Client: The target is a nuclease from Alphaproteobacteria: MIALTLIVCLNAAPANCQSENVAFDGSIMQCAMFGQAAAIQHLQGRPKWHLKRYRCDTRRLTDA

The starting antibody Fv is: VH: EVQLQQSGPELVKPGASVKMSCKASGYIFTDYAIHWVKQKPGQGLEWIGYILPLNDDIKYNEKFKGKATLTSDKSSSTAYMELSSLASEDSAVYYCARLVFLEDDHYWGQGTLVTVSA VL: NIMMTQSPSSLAVSAGEKVTMSCKSSQSVFFKYLKKYALAWYQQKPGQSPKLLIYWASTRDSGVPDRFTGSGSGTDFTLTISSVQAEDLAVYYCHQALNDPTFGGGTKLEIK

Computed backbone of the complex, before any changes:
């Protein structure tokens, strides 16, 4: 299980961003290749937000 | 704009080693894997391995273990591949590439020609 | 490793003709997490680096003409060029990225 870390920002206020961790069910290599597509899918129910950045990392982060 | 600039061609003798570079610009180097691909003259593409600079995660195609060594330098945003114990079958163009399955997110270097000549 | 088999190995056609080429994988390239096939098509013109045409089996990359169509599912995939242009002279490779990436042997397209 890979931590897919997202920075997402409001469309109407692009300076308003937050960090989110998504569990990615795949290898680190798959996350490196497909993680942006996974991030966009994660945001499909949230039309007011857009993806600014994604990172593939281990699930060693303690923040929610 | 994203660019992957590879080092110049190498003419080397059998048994030698060569280290080539792939300098990345236009993006956050640590966030994306660099893949390496071999193409012999007039032949197809063969995946060598990848490195993800964020945590130095590396995977090799089993065929290239012991032949290729992947490293990166975060301070210069540069990925490296070293080929050891060169033989005639190692003569090829070697590409570095950033491969992401998304619109406008595939980038290939221009290739490094390695020629192994006795 | 997942083996990729392309056919034909080469073909020559006149400009304006339709071309179809095949790519078959030794096992499914379906990525269950995203419910998409991890299958891409590349174009490589003489002396150039590969250029992405199609990803997720059927999605065209930005700037790719709509005469290029990817289709297929499971283990059987097709690239179709509906009206071949002179600039389409290239070798076309399929590529799976589900696991350790592998490429088909290529289909060389020549135009009269």
């Amino acid at each position: 299980m890979i931590a897919l870390t997202l920075i997402v920002c409001l469309n109407a206020a692009p300076a308003n961003c937050q960090s989110e961790n998504v569990a990615f069910d795949g290898s680190i290599m798959q996350c490196a290749m497909f993680g942006q597509a996974a991030a966009i899918q994660h945001l499909q129910g949230r039309p007011k937000w857009h993806l600014k950045r994604y990172r593939c990392d281990t699930r060693r982060l303690t923040d929610a | 704009e994203v660019q992957l600039q590879q080092s110049g061609p190498e003419l080397v003798k059998p048994g030698a080693s060569v280290k080539m570079s792939c300098k990345a610009s236009g993006y956050i180097f640590t966030d994306y894997a660099i893949h390496w691909v071999k193409q012999k003259p007039g032949q197809g593409l063969e995946w060598i391995g990848y490195i993800l600079p964020l945590n130095d995660d590396i995977k090799y195609n089993e065929k290239f273990k012991g032949k290729a060594t992947l490293t990166s330098d975060k301070s210069s945003s540069t990925a490296y591949m070293e080929l050891s114990s060169l033989a005639s079958e190692d003569s090829a163009v070697y590409y570095c590439a950033r491969l992401v399955f998304l619109e406008d997110d595939h980038y290939w270097g221009q290739g490094t020609l390695v020629t192994v000549s006795a | 490793n997942i083996m990729m088999t392309q056919s034909p190995s080469s073909l020559a056609v006149s400009a304006g003709e339709k071309v179809t080429m095949s790519c078959k994988s030794s096992q499914s390239v379906f990525f269950k997490y995203l419910k998409k096939y991890a299958l891409a098509w590349y174009q490589q013109k003489p002396g150039q680096s590969p250029k992405l045409l199609i990803y997720w089996a059927s999605t065209r990359d930005s700037g790719v003409p709509d005469r290029f169509t990817g289709s297929g599912s499971g283990t059987d995939f097709t690239l179709t060029i509906s009206s071949v242009q002179a600039e389409d002279l290239a070798v076309y490779y399929c590529h799976q990225a589900l696991n350790d990436p592998t490429f088909g042997g290529g289909t060389k397209l020549e135009i009269k």

Consultant: Every structure and change in binding here is computed, not measured.

Client: The first design is L34I+L98V in the light chain (LC), numbering each chain sequentially. LC Leu34 rests on target Ala38, and the LC Leu98 backbone hydrogen-bonds to target Gln30. Would this be a step backward?

Consultant: Yes, predicted binding worsens. LC Ile34 touches target Ala37 as well as Ala38, and LC Val98 keeps the hydrogen bond, so the contacts don't explain the loss. The starting sequence remains the template, our best design so far.

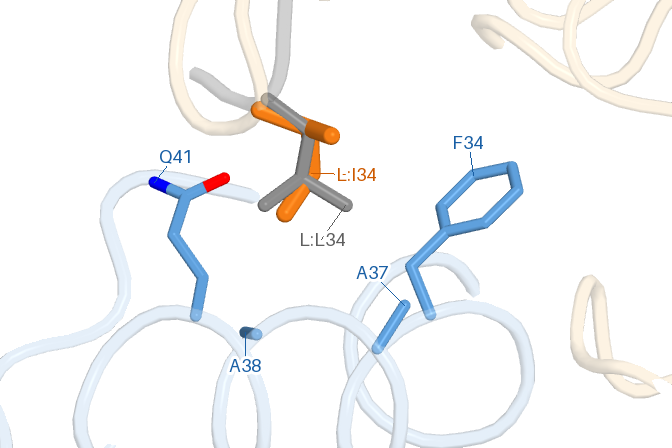
LC L34I beside target Ala37 and Ala38, with the old side chain gray, the new one orange and target residues blue. Dashes in these pictures mark polar contacts in a single prediction; the text goes by what most predictions agree on, which may be fewer bonds.

Client: LC Tyr33 hydrogen-bonds to the target's Ala23 backbone and lies against its Phe24, Asp25 and Ala38. Is LC Y33F better, worse or the same as the template?

Consultant: Better, by prediction, so it joins the template. LC Phe33 keeps only the contacts with target Phe24 and Asp25. Perhaps the hydroxyl's hydrogen bond doesn't repay the cost of taking it out of water.

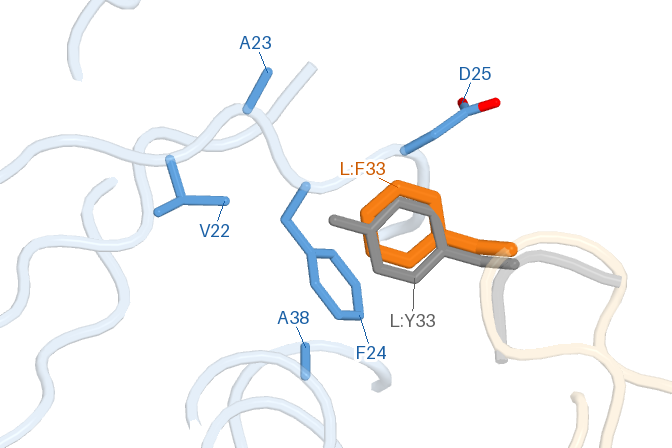
LC Y33F near target Ala23, Phe24, Asp25 and Ala38.

Client: If LC F33D, removing that ring from target Phe24 and Asp25, were the only difference from the template, would binding remain the same?

Consultant: No, it is expected to decrease, so phenylalanine stays. LC Asp33 loses the packing and puts a negative charge near target Asp25, which probably repels it.

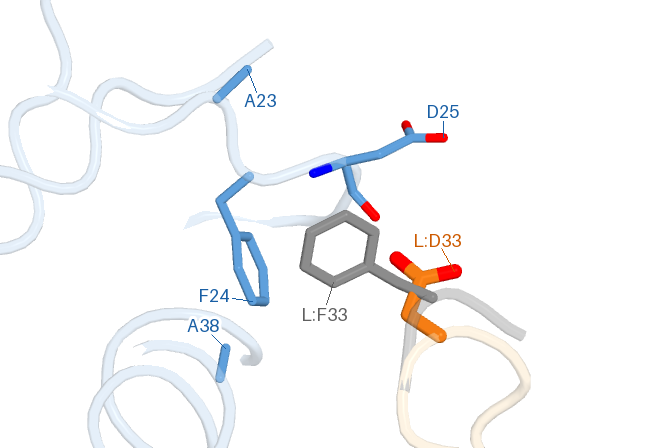
LC F33D beside target Phe24 and Asp25.

Client: LC Ala38 touches target Phe34. After LC A38V, does the antibody attach better?

Consultant: No, it attaches less well in the model, and alanine stays. LC Val38 still meets target Phe34, and contacts appear elsewhere. A side chain branching so near the backbone may fit awkwardly, though the contacts don't establish that.

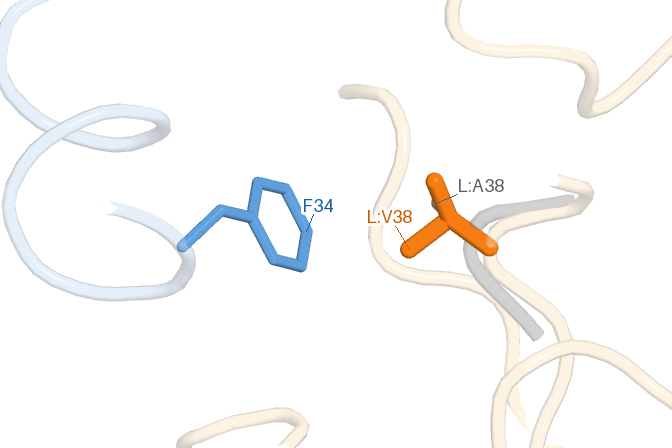
LC A38V against target Phe34.

Client: In the heavy chain (HC), His35 grazes target Met29 and Met33. HC Phe101 lies against target Met33 and Phe34, with a backbone-to-backbone hydrogen bond to the former. Does HC H35L+F101V tighten or loosen the modelled complex?

Consultant: It loosens it, so both are dropped. HC Val101 keeps those contacts, while HC Leu35 grazes only target Met29. Elsewhere, contacts with target Ile28, Met29 and Met33 are lost. This hydrophobic patch may be less well covered, but neither substitution can be blamed alone.

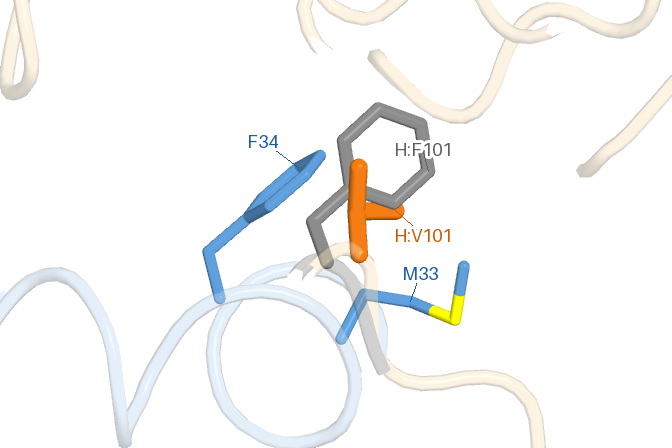
HC F101V beside target Met33 and Phe34.

Client: HC Tyr50 rests on target Met29, and HC Val100 skims target Ala32, Met33, Gln36 and Tyr54. How does HC Y50H+V100F stack up against the template?

Consultant: Far behind in predicted binding, and it is discarded. The modelled placement is too uncertain to show new contacts. Phenylalanine might crowd the target helix, or the more polar histidine might suit methionine poorly, but these are guesses.

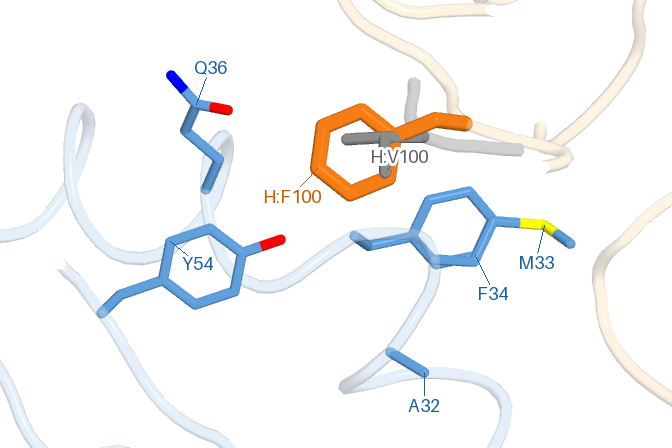
HC V100F with target Ala32, Met33, Gln36 and Tyr54.

Client: HC Asp31 forms a salt bridge with target Arg53, and LC Asp100 brushes target Met29. Would HC D31E + LC D100N be a step backward?

Consultant: No, the prediction is more like standing still, and the template holds. HC Glu31 bridges to both target Arg53 and Arg55, while LC Asn100 remains marginal. Water and the longer side chain's flexibility may offset the extra attraction.

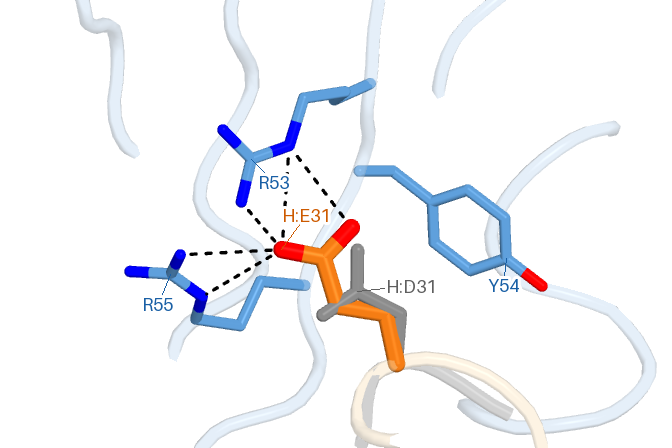
HC D31E near target Arg53 and Arg55.

Client: HC Leu54 just reaches target Cys56, and LC Leu98 has its backbone bond to target Gln30. Is HC L54Y + LC L98N better, worse or the same?

Consultant: About the same, as computed, so neither is kept. HC Tyr54 lies against target Arg55, without a net gain for this pair. LC Asn98 preserves the bond, plausibly because it needs no particular side chain.

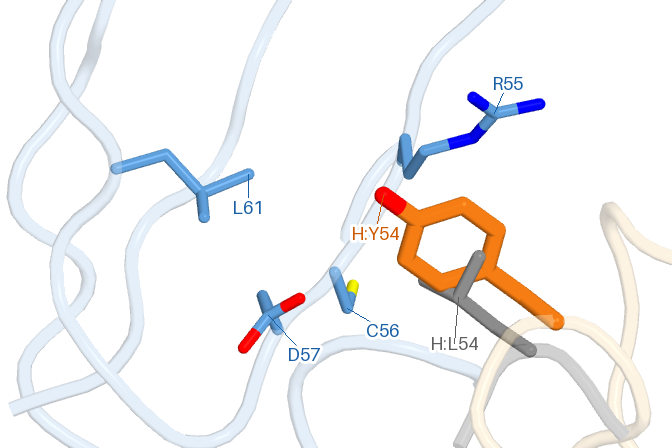
HC L54Y beside target Arg55, Cys56 and Asp57.

Client: If LC A38P, at the alanine touching target Phe34, were the only difference, would binding remain the same?

Consultant: Yes, roughly, in the model, and the template is unchanged. LC Pro38 still touches target Phe34. Its compact ring may fit where valine's branches fit poorly.

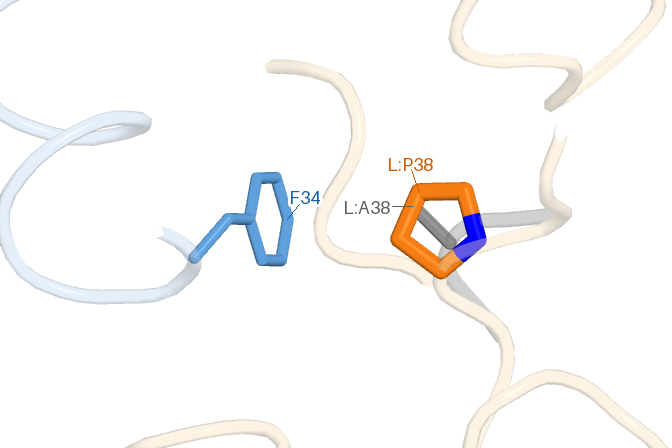
LC A38P against target Phe34.

Client: HC Leu52 contacts target Ile28, and HC Phe101 covers target Met33 and Phe34. After HC L52Y+F101W, does the antibody attach better?

Consultant: Yes, it is predicted to, and both enter the template. HC Tyr52 keeps target Ile28, reaches target Cys56 and hydrogen-bonds to its backbone. HC Trp101 preserves the old packing and backbone bond, and HC Tyr50 gains a hydrogen bond to the target's Met29 backbone. Larger rings probably fill the interface better, though their contributions can't be separated.

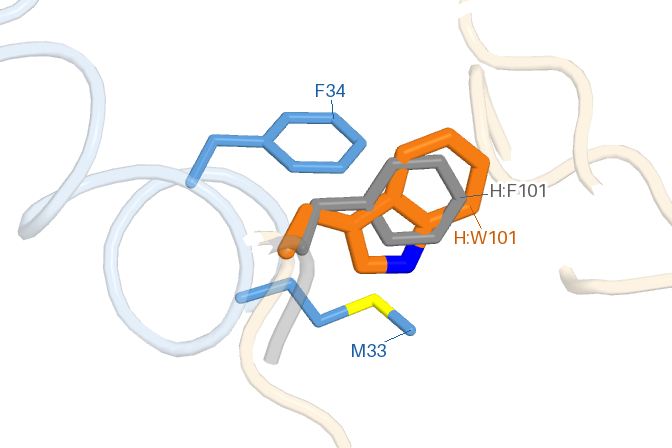
HC F101W beside target Met33 and Phe34.

Client: HC Leu54 now rests on target Arg55, and HC Leu102 on target Gln36. Does HC L54Y+L102G tighten or loosen the modelled complex?

Consultant: It tightens it, so both are carried forward. HC Tyr54 lies against target Arg55, while HC Gly102 hardly reaches target Gln36. The LC Phe33 backbone gains a hydrogen bond to target Gln41, and LC Leu34 adds target Phe34 and Ala37. Removing bulk may let the target settle closer. Tyrosine suits arginine's flat charged group, but the earlier pair containing HC L54Y comes out level, so tyrosine alone can't be credited.

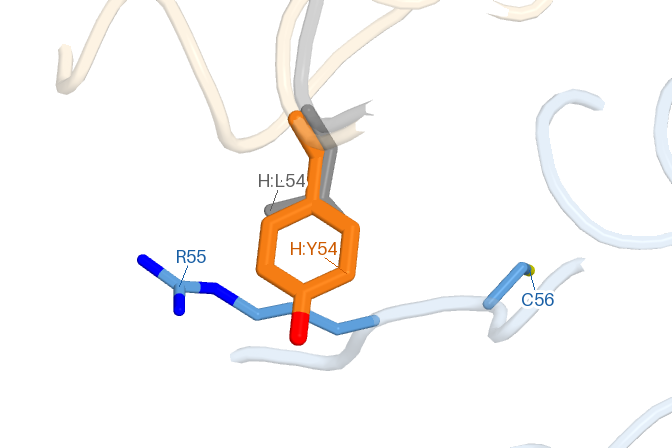
HC L54Y near target Arg55 and Cys56.

Client: HC Ala33 lightly touches target Ala32. How does HC A33S stack up against the template?

Consultant: Roughly level in predicted binding, so alanine stays. HC Ser33 makes the same faint contact, apparently giving its hydroxyl little to do. HC Asp105 loses a hydrogen bond to target Gln36 without evident cost.

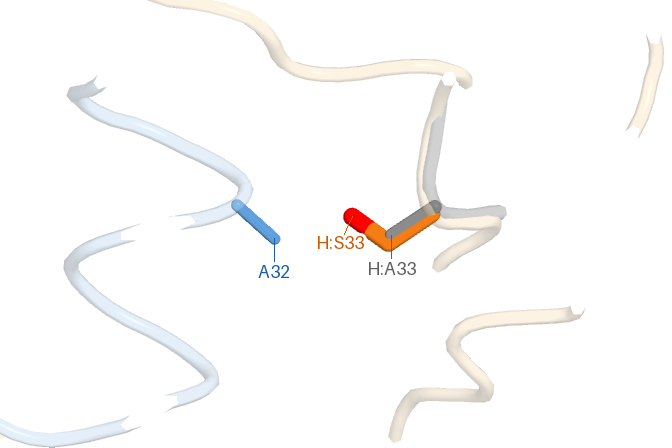
HC A33S beside target Ala32.

Client: HC Asp57 contacts target Ile28 and Thr58, and LC Pro101 sits on target Met29. Would HC D57E + LC P101L be a step backward?

Consultant: No, computed binding stands about still, and neither is adopted. HC Glu57 retains only target Ile28, while LC Leu101 shifts to target Met33. Gains and losses may cancel.

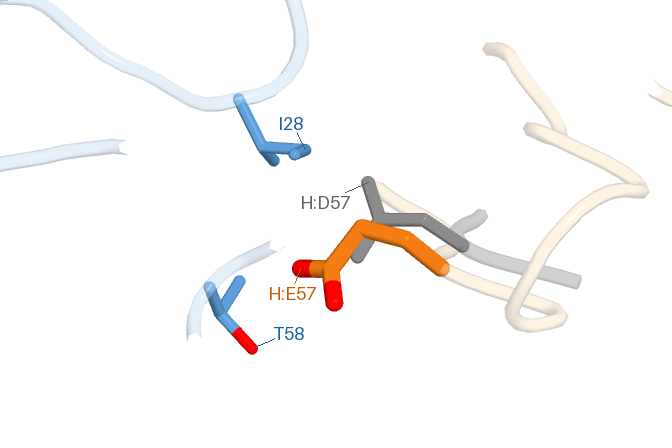
HC D57E near target Ile28 and Thr58.

Client: HC Asp31 now bridges to target Arg53 and Arg55, while LC Asp100 still brushes target Met29. Is HC D31Q + LC D100E better, worse or the same?

Consultant: Much the same, by prediction, so the template stands. HC Gln31 touches target Arg53 without either salt bridge, and LC Glu100 stays peripheral. The bridges may contribute little, or a new hydrogen bond from HC Tyr54 to target Arg55 may compensate.

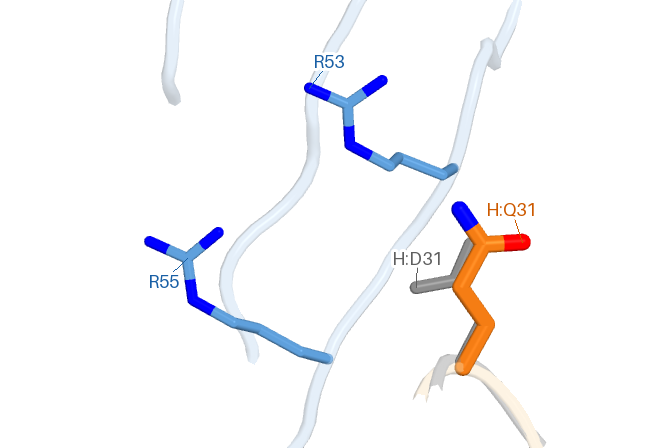
HC D31Q beside target Arg53 and Arg55.

Client: HC Trp101 and LC Ala97 both contact target Met33 and Phe34. With only HC W101Y + LC A97Y changed, would binding remain the same?

Consultant: Yes, approximately, in the model, and neither is retained. Both tyrosines contact those same residues, and HC Tyr101 keeps the backbone bond. Added bulk on one side might balance a smaller ring on the other.

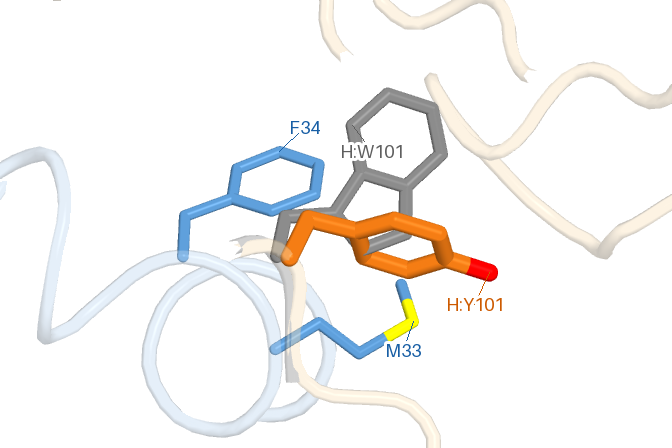
HC W101Y against target Met33 and Phe34.

Client: HC Tyr54 lies on target Arg55, and LC Asp100 grazes target Met29. After HC Y54K + LC D100G, does the antibody attach better?

Consultant: No, it is predicted to attach less well, so both are dropped. HC Lys54 touches target Asp57 but brings positive charge near target Arg55, which loses its bridge to HC Asp31. LC Gly100 makes no lasting target contact. Repulsion is plausible, although glycine could also loosen its loop.

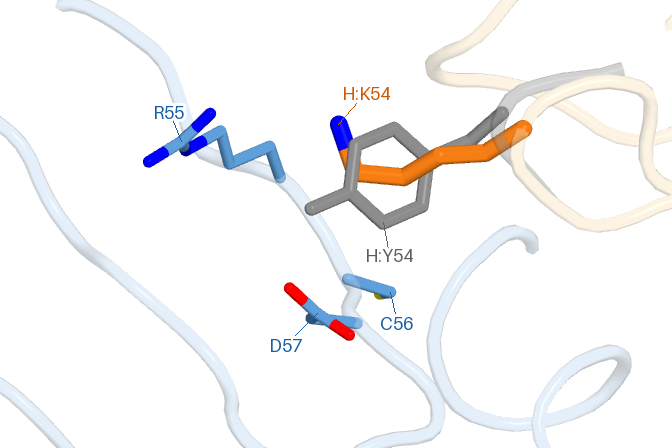
HC Y54K near target Arg55, Cys56 and Asp57, with the old binder laid onto the new pose.

Client: Which design is best overall?

Consultant: The one with LC Y33F and HC L52Y+L54Y+F101W+L102G, predicted to bind far better than the start, with a confidently modelled interface: VH: EVQLQQSGPELVKPGASVKMSCKASGYIFTDYAIHWVKQKPGQGLEWIGYIYPYNDDIKYNEKFKGKATLTSDKSSSTAYMELSSLASEDSAVYYCARLVWGEDDHYWGQGTLVTVSA VL: NIMMTQSPSSLAVSAGEKVTMSCKSSQSVFFKFLKKYALAWYQQKPGQSPKLLIYWASTRDSGVPDRFTGSGSGTDFTLTISSVQAEDLAVYYCHQALNDPTFGGGTKLEIK

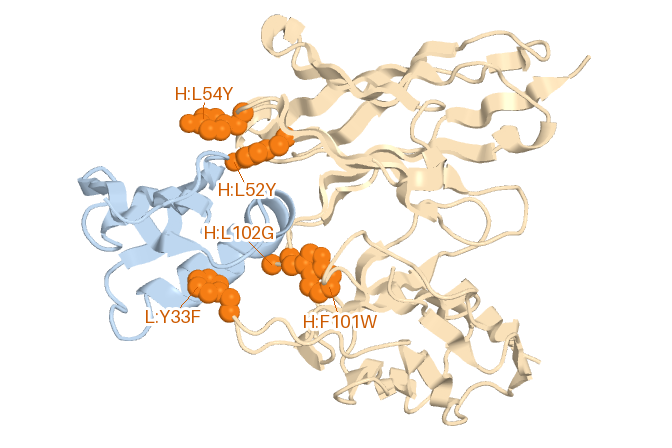
The whole final complex, with the target pale blue, the binder pale orange and side chains differing from the start as orange spheres.

Client: What does this target want from a binder?

Consultant: The predictions favor hydrophobic, largely aromatic cover for its helical patch. HC Trp47 and Tyr50 meet target Met29, HC Trp101 spans target Met33 and Phe34, and LC Phe31, Leu34 and Trp56 surround that phenylalanine. Nearby, they favor phenylalanine at LC 33 and compact alanine or proline at LC 38. HC Tyr52 with Trp101, and HC Tyr54 with Gly102, are supported as pairs, their tyrosines covering target Ile28, Cys56 and Arg55.

Adding or removing salt bridges at HC 31 shows little predicted effect in the pairs tried. The predictions argue against negative charge beside target Asp25 and valine at LC 38. Less certainly, because the substitutions come paired, they disfavor positive charge beside target Arg55, bulk at HC 100, and trading the rings at HC 50 and 101 for histidine and valine, respectively.